# Nanobody substitutions at the surface of a biotin carboxyl carrier protein

The target was the biotin carboxyl carrier protein of acetyl-CoA carboxylase from a Caldisericota bacterium, possibly just one domain of it: MKENILIKIFDSAYSLMLEENLVELTWESKSERIYIRRKRESSKNLPKIEKIGEKKVEEEEKEEKGRDFVRSPINGFFYRSPSPGAPPFVDVPCEVKKGQTLCIIEAMKVMNEIKAEKDMRILRVLVENGKEVKEGQELFEIE

The starting binder was a 112-residue nanobody: EVQLVESGGGLVQAGGSLRLSCVASGITLENRWVAWYRQPPGNERDWVATIFRESTYYADSVKGRFTVSRDNAKNTLYLQMNSLEPEDTATYYCWDMGDDIWGQGTLVTVSS

This is the structural model for those sequences.
């Protein structure tokens, strides 16, 4: 639902930019910020879309082949252990076998075990225990 | 109304065994993340064991001595406690993660 609203806002803002010949537009709400910049005299009048919702320059592009991740298959809440007070499923950095449980994603009171798809080495945990995650969000950095 | 009721606690000598039961109502325990905790006298509640489907997890202090299991037909969670030690003395609770519901607890006392 929220994604459809953002798409509609983006489409409207871009149409206005073309109609008014604007090169830069910022839209901001209490929870969301959209920034659009286009070239004034480009032979391609398509905007360069880097990330929808927010442009951040904090990440550095990695060209190395070794950057890989385990990602959440659904929206939900991330848990590192089988129960409060229990040790985490994986104590990074560590090696795990295919089928080994890495974490739980809770969605609507349903617990979903996230298991390793292959033998791998977990380098870092990217999400704090109990925090909300989105579908596709990186949970673990692996090699 | 979701309710969990523990039973099976009592007084046992060190080296003995007990089986605790947790009967659920208002939910079906199959495919739910359920756990046993215990609260030693004067201490905080400690995690003991968790079961989810075919996966079981145990605290190091009870691994090899305790076994958690579920009977889906009776909608009941069990904790089989063997080789009991005085340090296992506590009130034992079952807990359902999905609804964050606790039972009333059942007291286990292990005498030396």

The target site combined strand residues, including Y79, I104, M111 and E113, with loop residues, including P82 to P87, F89 and K109. The binder's W33 (CDR1) lay in the middle, on P82, F89, I104, M111 and E113. Its framework residues Y37 and W47 met the P82 loop, CDR2 spanned P82 to E113, and CDR3 reached P84, Y79, M111 and K109.

Numbering is sequential along each chain rather than by an antibody scheme. All substitutions were in the binder, and each mutant was compared with the baseline, the best design up to that point. Every structure and binding effect here was computed, so however plausible, none is a measurement.

## CDR3 and CDR2 against the target strands

M97V with G98Y, both in CDR3, was predicted to be neutral, and the baseline stayed. M97 had packed on target Y79 and M111, whereas the shorter valine only grazed M111. Tyrosine turned glycine's faint contacts into packing on target K109 and M111 and hydrogen-bonded to the K109 backbone. Gain and loss may have cancelled.

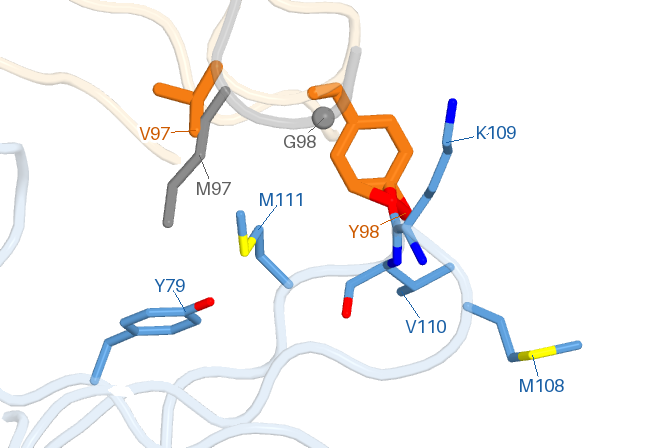
M97V and G98Y near target Y79, K109 and M111, with old side chains gray, new ones orange and target residues blue. Each close-up shows one of several predicted models, with close polar atoms joined by dashes; only those that persist from model to model count as bonds in the text.

S55E with Y57D, in CDR2, was inferior by the score and was dropped. S55 had brushed target E113, while Y57 had hydrogen-bonded to it and packed on target P82 and F89. The mutant could not be placed reliably, but removing an aromatic ring and bringing two acids toward a glutamate were both plausible costs.

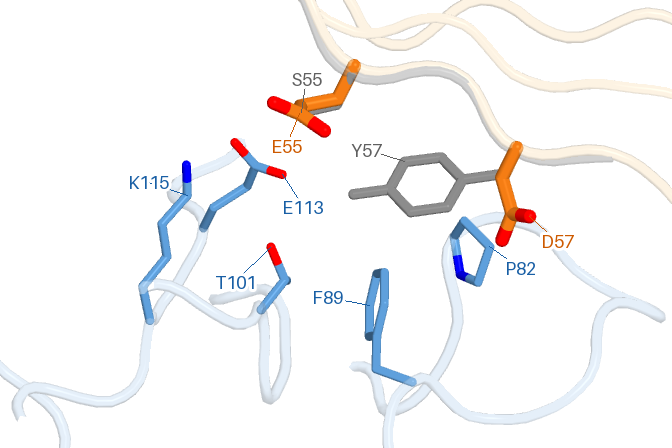
S55E and Y57D, laid onto the earlier pose, near target P82, F89 and E113.

F52I, also in CDR2, was predicted to boost binding and became the baseline. Phenylalanine had packed only on target E113, and isoleucine added target I104, probably a good partner for a compact aliphatic side chain. The binder's W33 traded target F89 and E113 for Y79, and its T50 gained a hydrogen bond to the target P82 backbone.

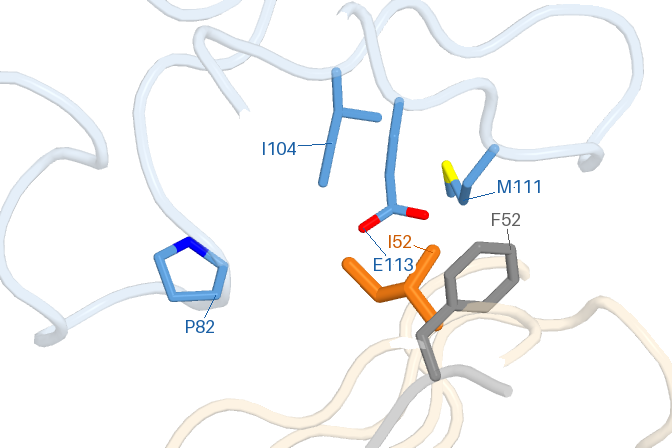
F52I beside target I104, M111 and E113.

The CDR3 pair M97R and G98R was superior by the score, and both were carried forward. M97 by now barely reached target Y79, but arginine hydrogen-bonded to it and formed a salt bridge with target E106. R98 packed on target K109, which glycine had only skimmed. Longer reach and a complementary charge at 97 may have helped, though neither substitution was tested alone.

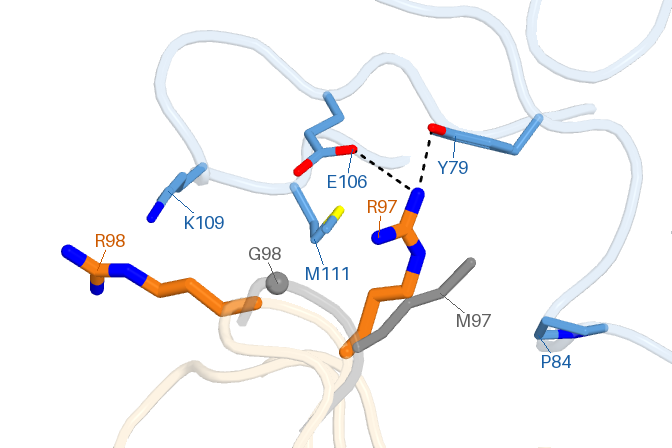
M97R and G98R with target Y79, E106 and K109.

The mutant with I52K and R97K was predicted to bind much more weakly and was discarded. It gave no trustworthy pose. I52 had rested on target I104, where a charged amine would probably be poorly accommodated, and lysine might not reproduce R97's bonds to both target Y79 and E106.

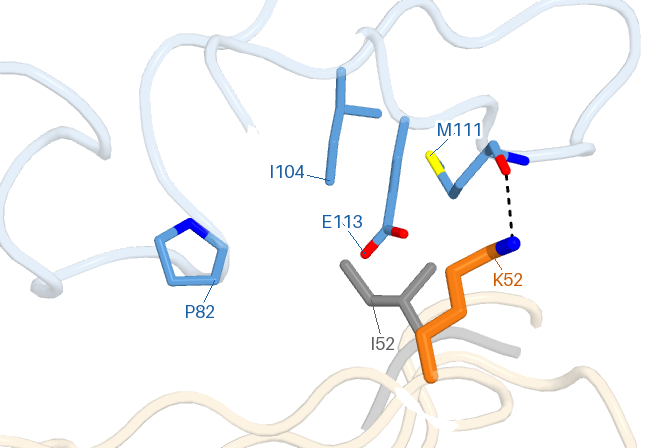
I52K near target I104, M111 and E113.

I52F with Y57H scored about level, leaving the baseline unchanged. F52 packed on target E113 instead of I104. H57 kept target P82 and F89 but lost tyrosine's packing on T101 and its hydrogen bonds to T101 and E113. The binder's T50 and R97 each lost a hydrogen bond too, while W33 regained target F89 and E113. The contacts did not clearly explain why so many losses cost so little.

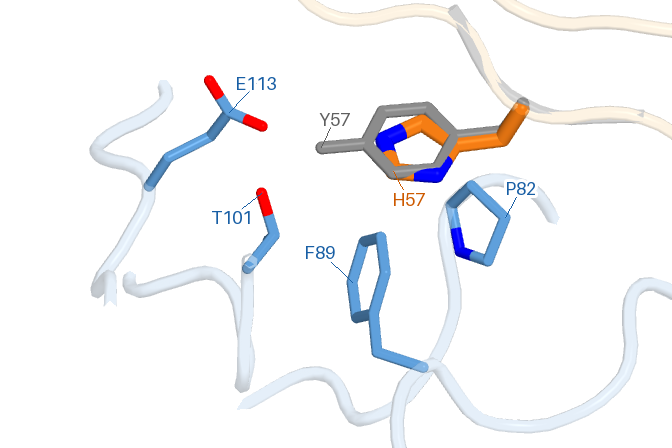
Y57H with target P82, F89, T101 and E113, the old binder laid onto the new pose.

## CDR2, the P82 loop and the edge of CDR3

T50A, in CDR2, was predicted to be deleterious and was not kept. Threonine had packed on target P82 and hydrogen-bonded to its backbone and to target S83. Alanine hardly reached either. The binder's W33, Y37 and I52 picked up contacts with this loop, but these apparently could not replace a small hydroxyl-bearing side chain.

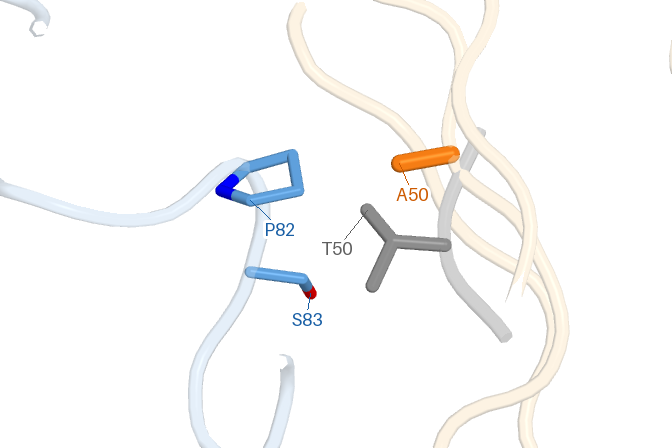
T50A beside target P82 and S83.

D99L, in CDR3, was predicted to be neutral, so aspartate stayed. D99 had formed a salt bridge with target K109 in the starting design but had no lasting contact in this baseline, and neither did leucine. The binder's W47 gained a hydrogen bond to target S83, with no evident benefit.

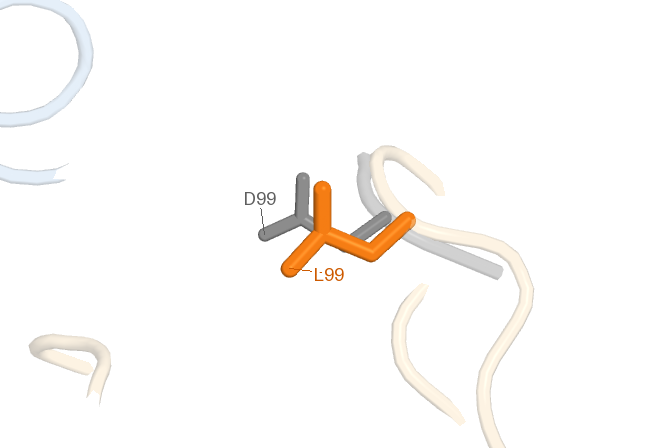
D99L, with the old binder laid onto the new pose and no target residue close enough to draw.

Combining T50I and S55R was predicted to diminish binding, and the baseline held. Isoleucine still packed on target P82 but could not make threonine's hydrogen bonds. S55 had hydrogen-bonded to target E113, whereas arginine put a positive charge near target K115. The binder's W33 and W47 also lost their hold on P82, despite gains elsewhere. Lost bonds, repulsion or both could have been responsible.

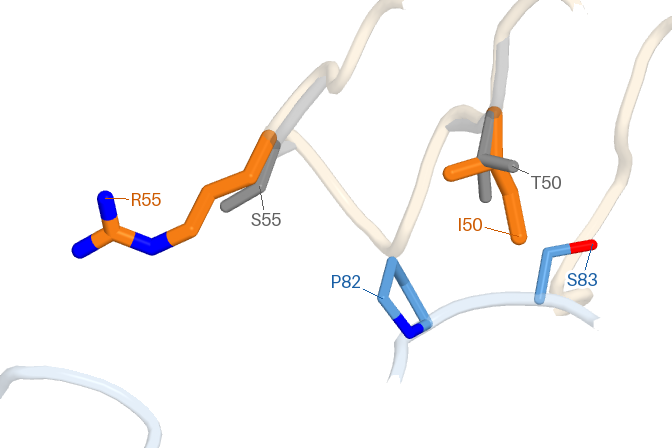
T50I and S55R with target P82 and S83, the old binder laid onto the new pose.

R53V with Y57V, both in CDR2, was inferior by the score and was set aside. R53 had hydrogen-bonded to the backbone of target M111, which valine merely brushed. V57 kept target P82 but gave up F89, T101 and E113. The short, nonpolar valines probably lacked both the reach and the hydrogen-bonding groups these positions had used.

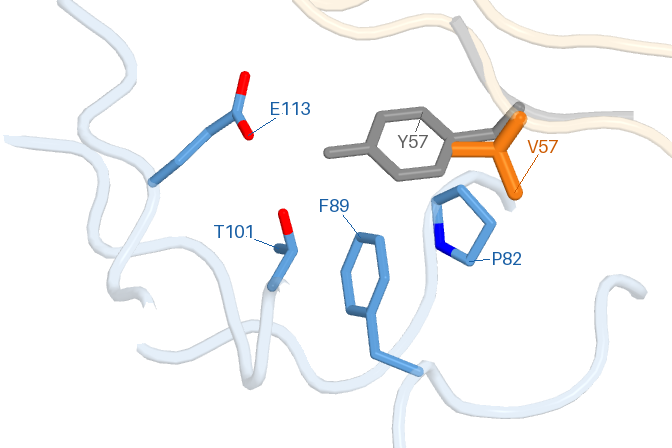
Y57V near target P82, F89, T101 and E113.

T50P with I52R was predicted to be strongly deleterious, and neither was retained. Proline packed on target P82 and S83 without threonine's hydrogen bonds, and it may have strained the binder's backbone. R52 exchanged packing on target I104 for a hydrogen bond to the M111 backbone. The binder's W47 also came away from P82 and S83, and R97 lost its bond to target Y79.

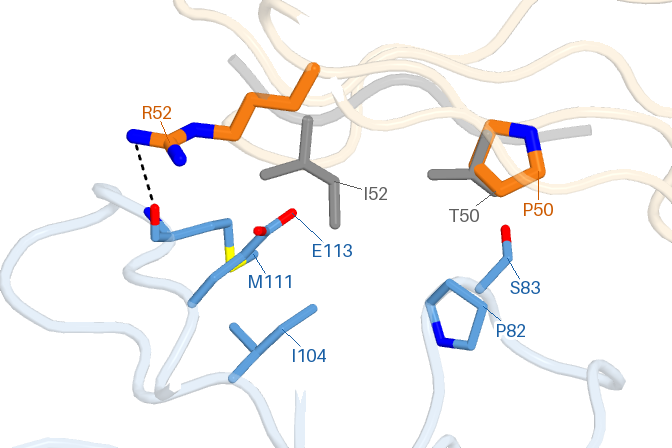
T50P and I52R with target P82, S83, I104 and M111.

## CDR1 and the center of the site

The CDR1 mutant with W33A and V34N was predicted to bind much more tightly and became the baseline. Tryptophan had packed on target Y79, P82, I104 and M111 and hydrogen-bonded to the P82 backbone. Alanine touched only M111, and position 34 made no steady contact before or after. The binder's T50 lost its bond to the P82 backbone, and R97 left target Y79 and E106, bonding instead to that backbone and packing on M111.

So many lost contacts did not explain the gain. Removing the ring may have relieved crowding and made room for R97, but an effect of N34 within the nanobody could not be excluded.

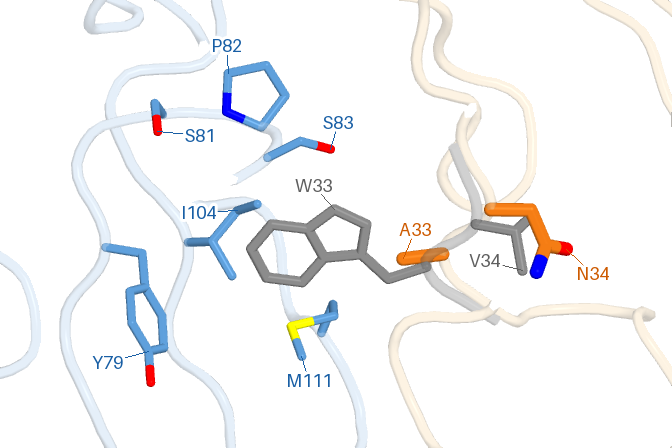
W33A and V34N near target Y79, P82, I104 and M111.

T50K was far inferior by the score, so threonine remained. T50 had still packed on target P82 and hydrogen-bonded to S83, and no dependable pose emerged with lysine. A long, charged side chain probably did not fit so close to the loop.

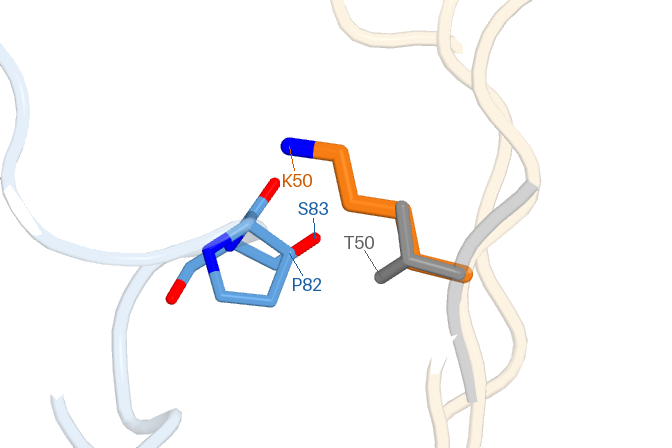
T50K, laid onto the earlier pose, beside target P82 and S83.

## Around target M111

R97F was predicted to diminish binding and was not adopted. Phenylalanine kept the packing on target M111 and added E106, but lost arginine's hydrogen bond to the target P82 backbone. Although the binder's I52 also gained M111, extra packing seemed a poor exchange for that bond.

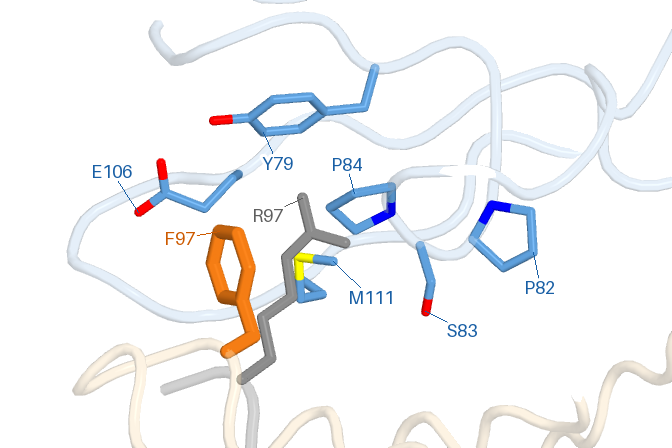
R97F among target P82, E106 and M111.

R53L with R97T was predicted to bind far more weakly, and the baseline stood. Both arginines had hydrogen-bonded to the target backbone, R53 at M111 and R97 at P82. L53 only grazed target E113, and T97 barely met M111. The binder's W47 and Y57 lost packing on target S83 and T101, respectively. Losing two long donors together may explain the size of the drop.

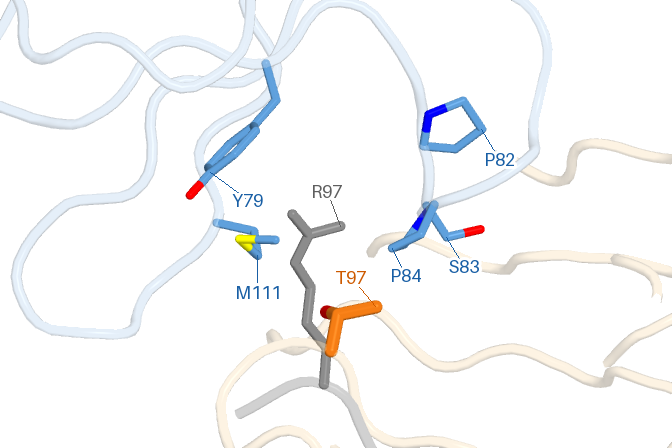
R97T near target Y79, P82 and M111.

A33Y with R53N was predicted to diminish binding sharply and was discarded. Tyrosine kept alanine's contact with target M111, packed on P82, and hydrogen-bonded to S83 and to the backbone of both P82 and S83. N53 lost arginine's bond to the M111 backbone. The binder's R97 regained its salt bridge with target E106, while I52 lost E113. Renewed crowding at 33 or the shorter reach at 53 may have outweighed the new bonds.

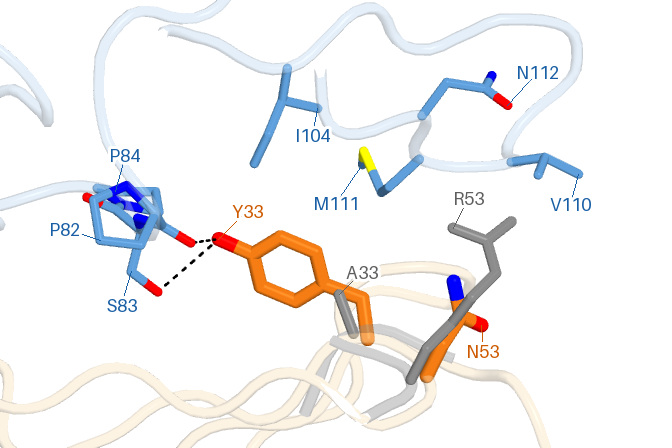
A33Y and R53N with target P82, S83 and M111.

A33W with R97H was predicted to be highly deleterious and was also left behind. Tryptophan recovered its packing on target Y79, P82 and I104 and its bond to the P82 backbone. H97 packed on M111 but lacked arginine's bond to that backbone. Since N34 was still present, it evidently could not sustain the earlier gain with these two residues, though their separate costs remained unknown.

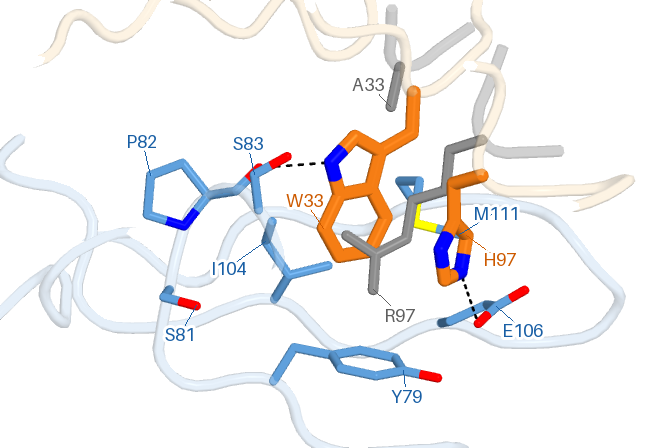
A33W and R97H with target Y79, P82, I104 and M111.

R97K alone was inferior by the score, so arginine stayed. Lysine preserved the charge and the packing on target M111 and formed a salt bridge with target E106, but missed the P82 backbone. This suggested that arginine's reach and hydrogen-bonding geometry mattered more here than charge alone.

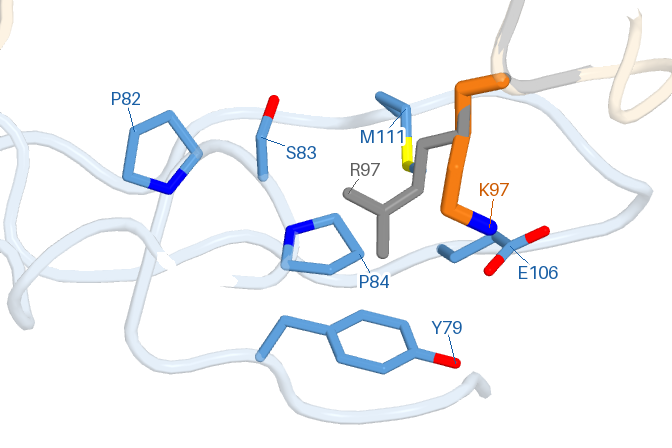
R97K among target P82, E106 and M111.

## The whole interface

The best design carried W33A, V34N, F52I, M97R and G98R. It was far superior to the start by the score, and its interface was modelled with confidence.

Its sequence was: EVQLVESGGGLVQAGGSLRLSCVASGITLENRANAWYRQPPGNERDWVATIIRESTYYADSVKGRFTVSRDNAKNTLYLQMNSLEPEDTATYYCWDRRDDIWGQGTLVTVSS

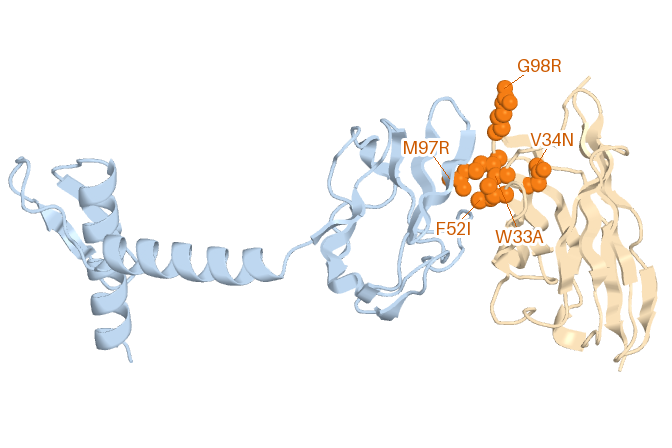
The final complex, with the target pale blue, the binder pale orange and side chains that differ from the start as orange spheres.

At the target's P82 loop, the predictions favored a small hydroxyl-bearing residue at binder position 50 and arginine at 97, which bonded to the P82 backbone while packing on target M111. These positions had the clearest evidence from single substitutions, along with isoleucine at 52 against target I104. The binder's Y37, W47 and W95 also held the loop but were never varied.

Evidence from paired substitutions favored alanine at binder position 33 together with N34, a long donor at 53 for the target M111 backbone, and serine at 55 near target E113 and K115. An aromatic ring at 57 suited target P82 and F89, with tyrosine also reaching T101 and E113. The binder's R98 packed on target K109, though its own contribution was unresolved, and position 99 seemed to matter little.

The predictions argued against replacing T50 or R97, putting positive charge at 52, shortening R53, or adding charge at 55 or an acid at 57. They also disfavored the mutants that refilled position 33 with a large ring, even though the ring made more contacts.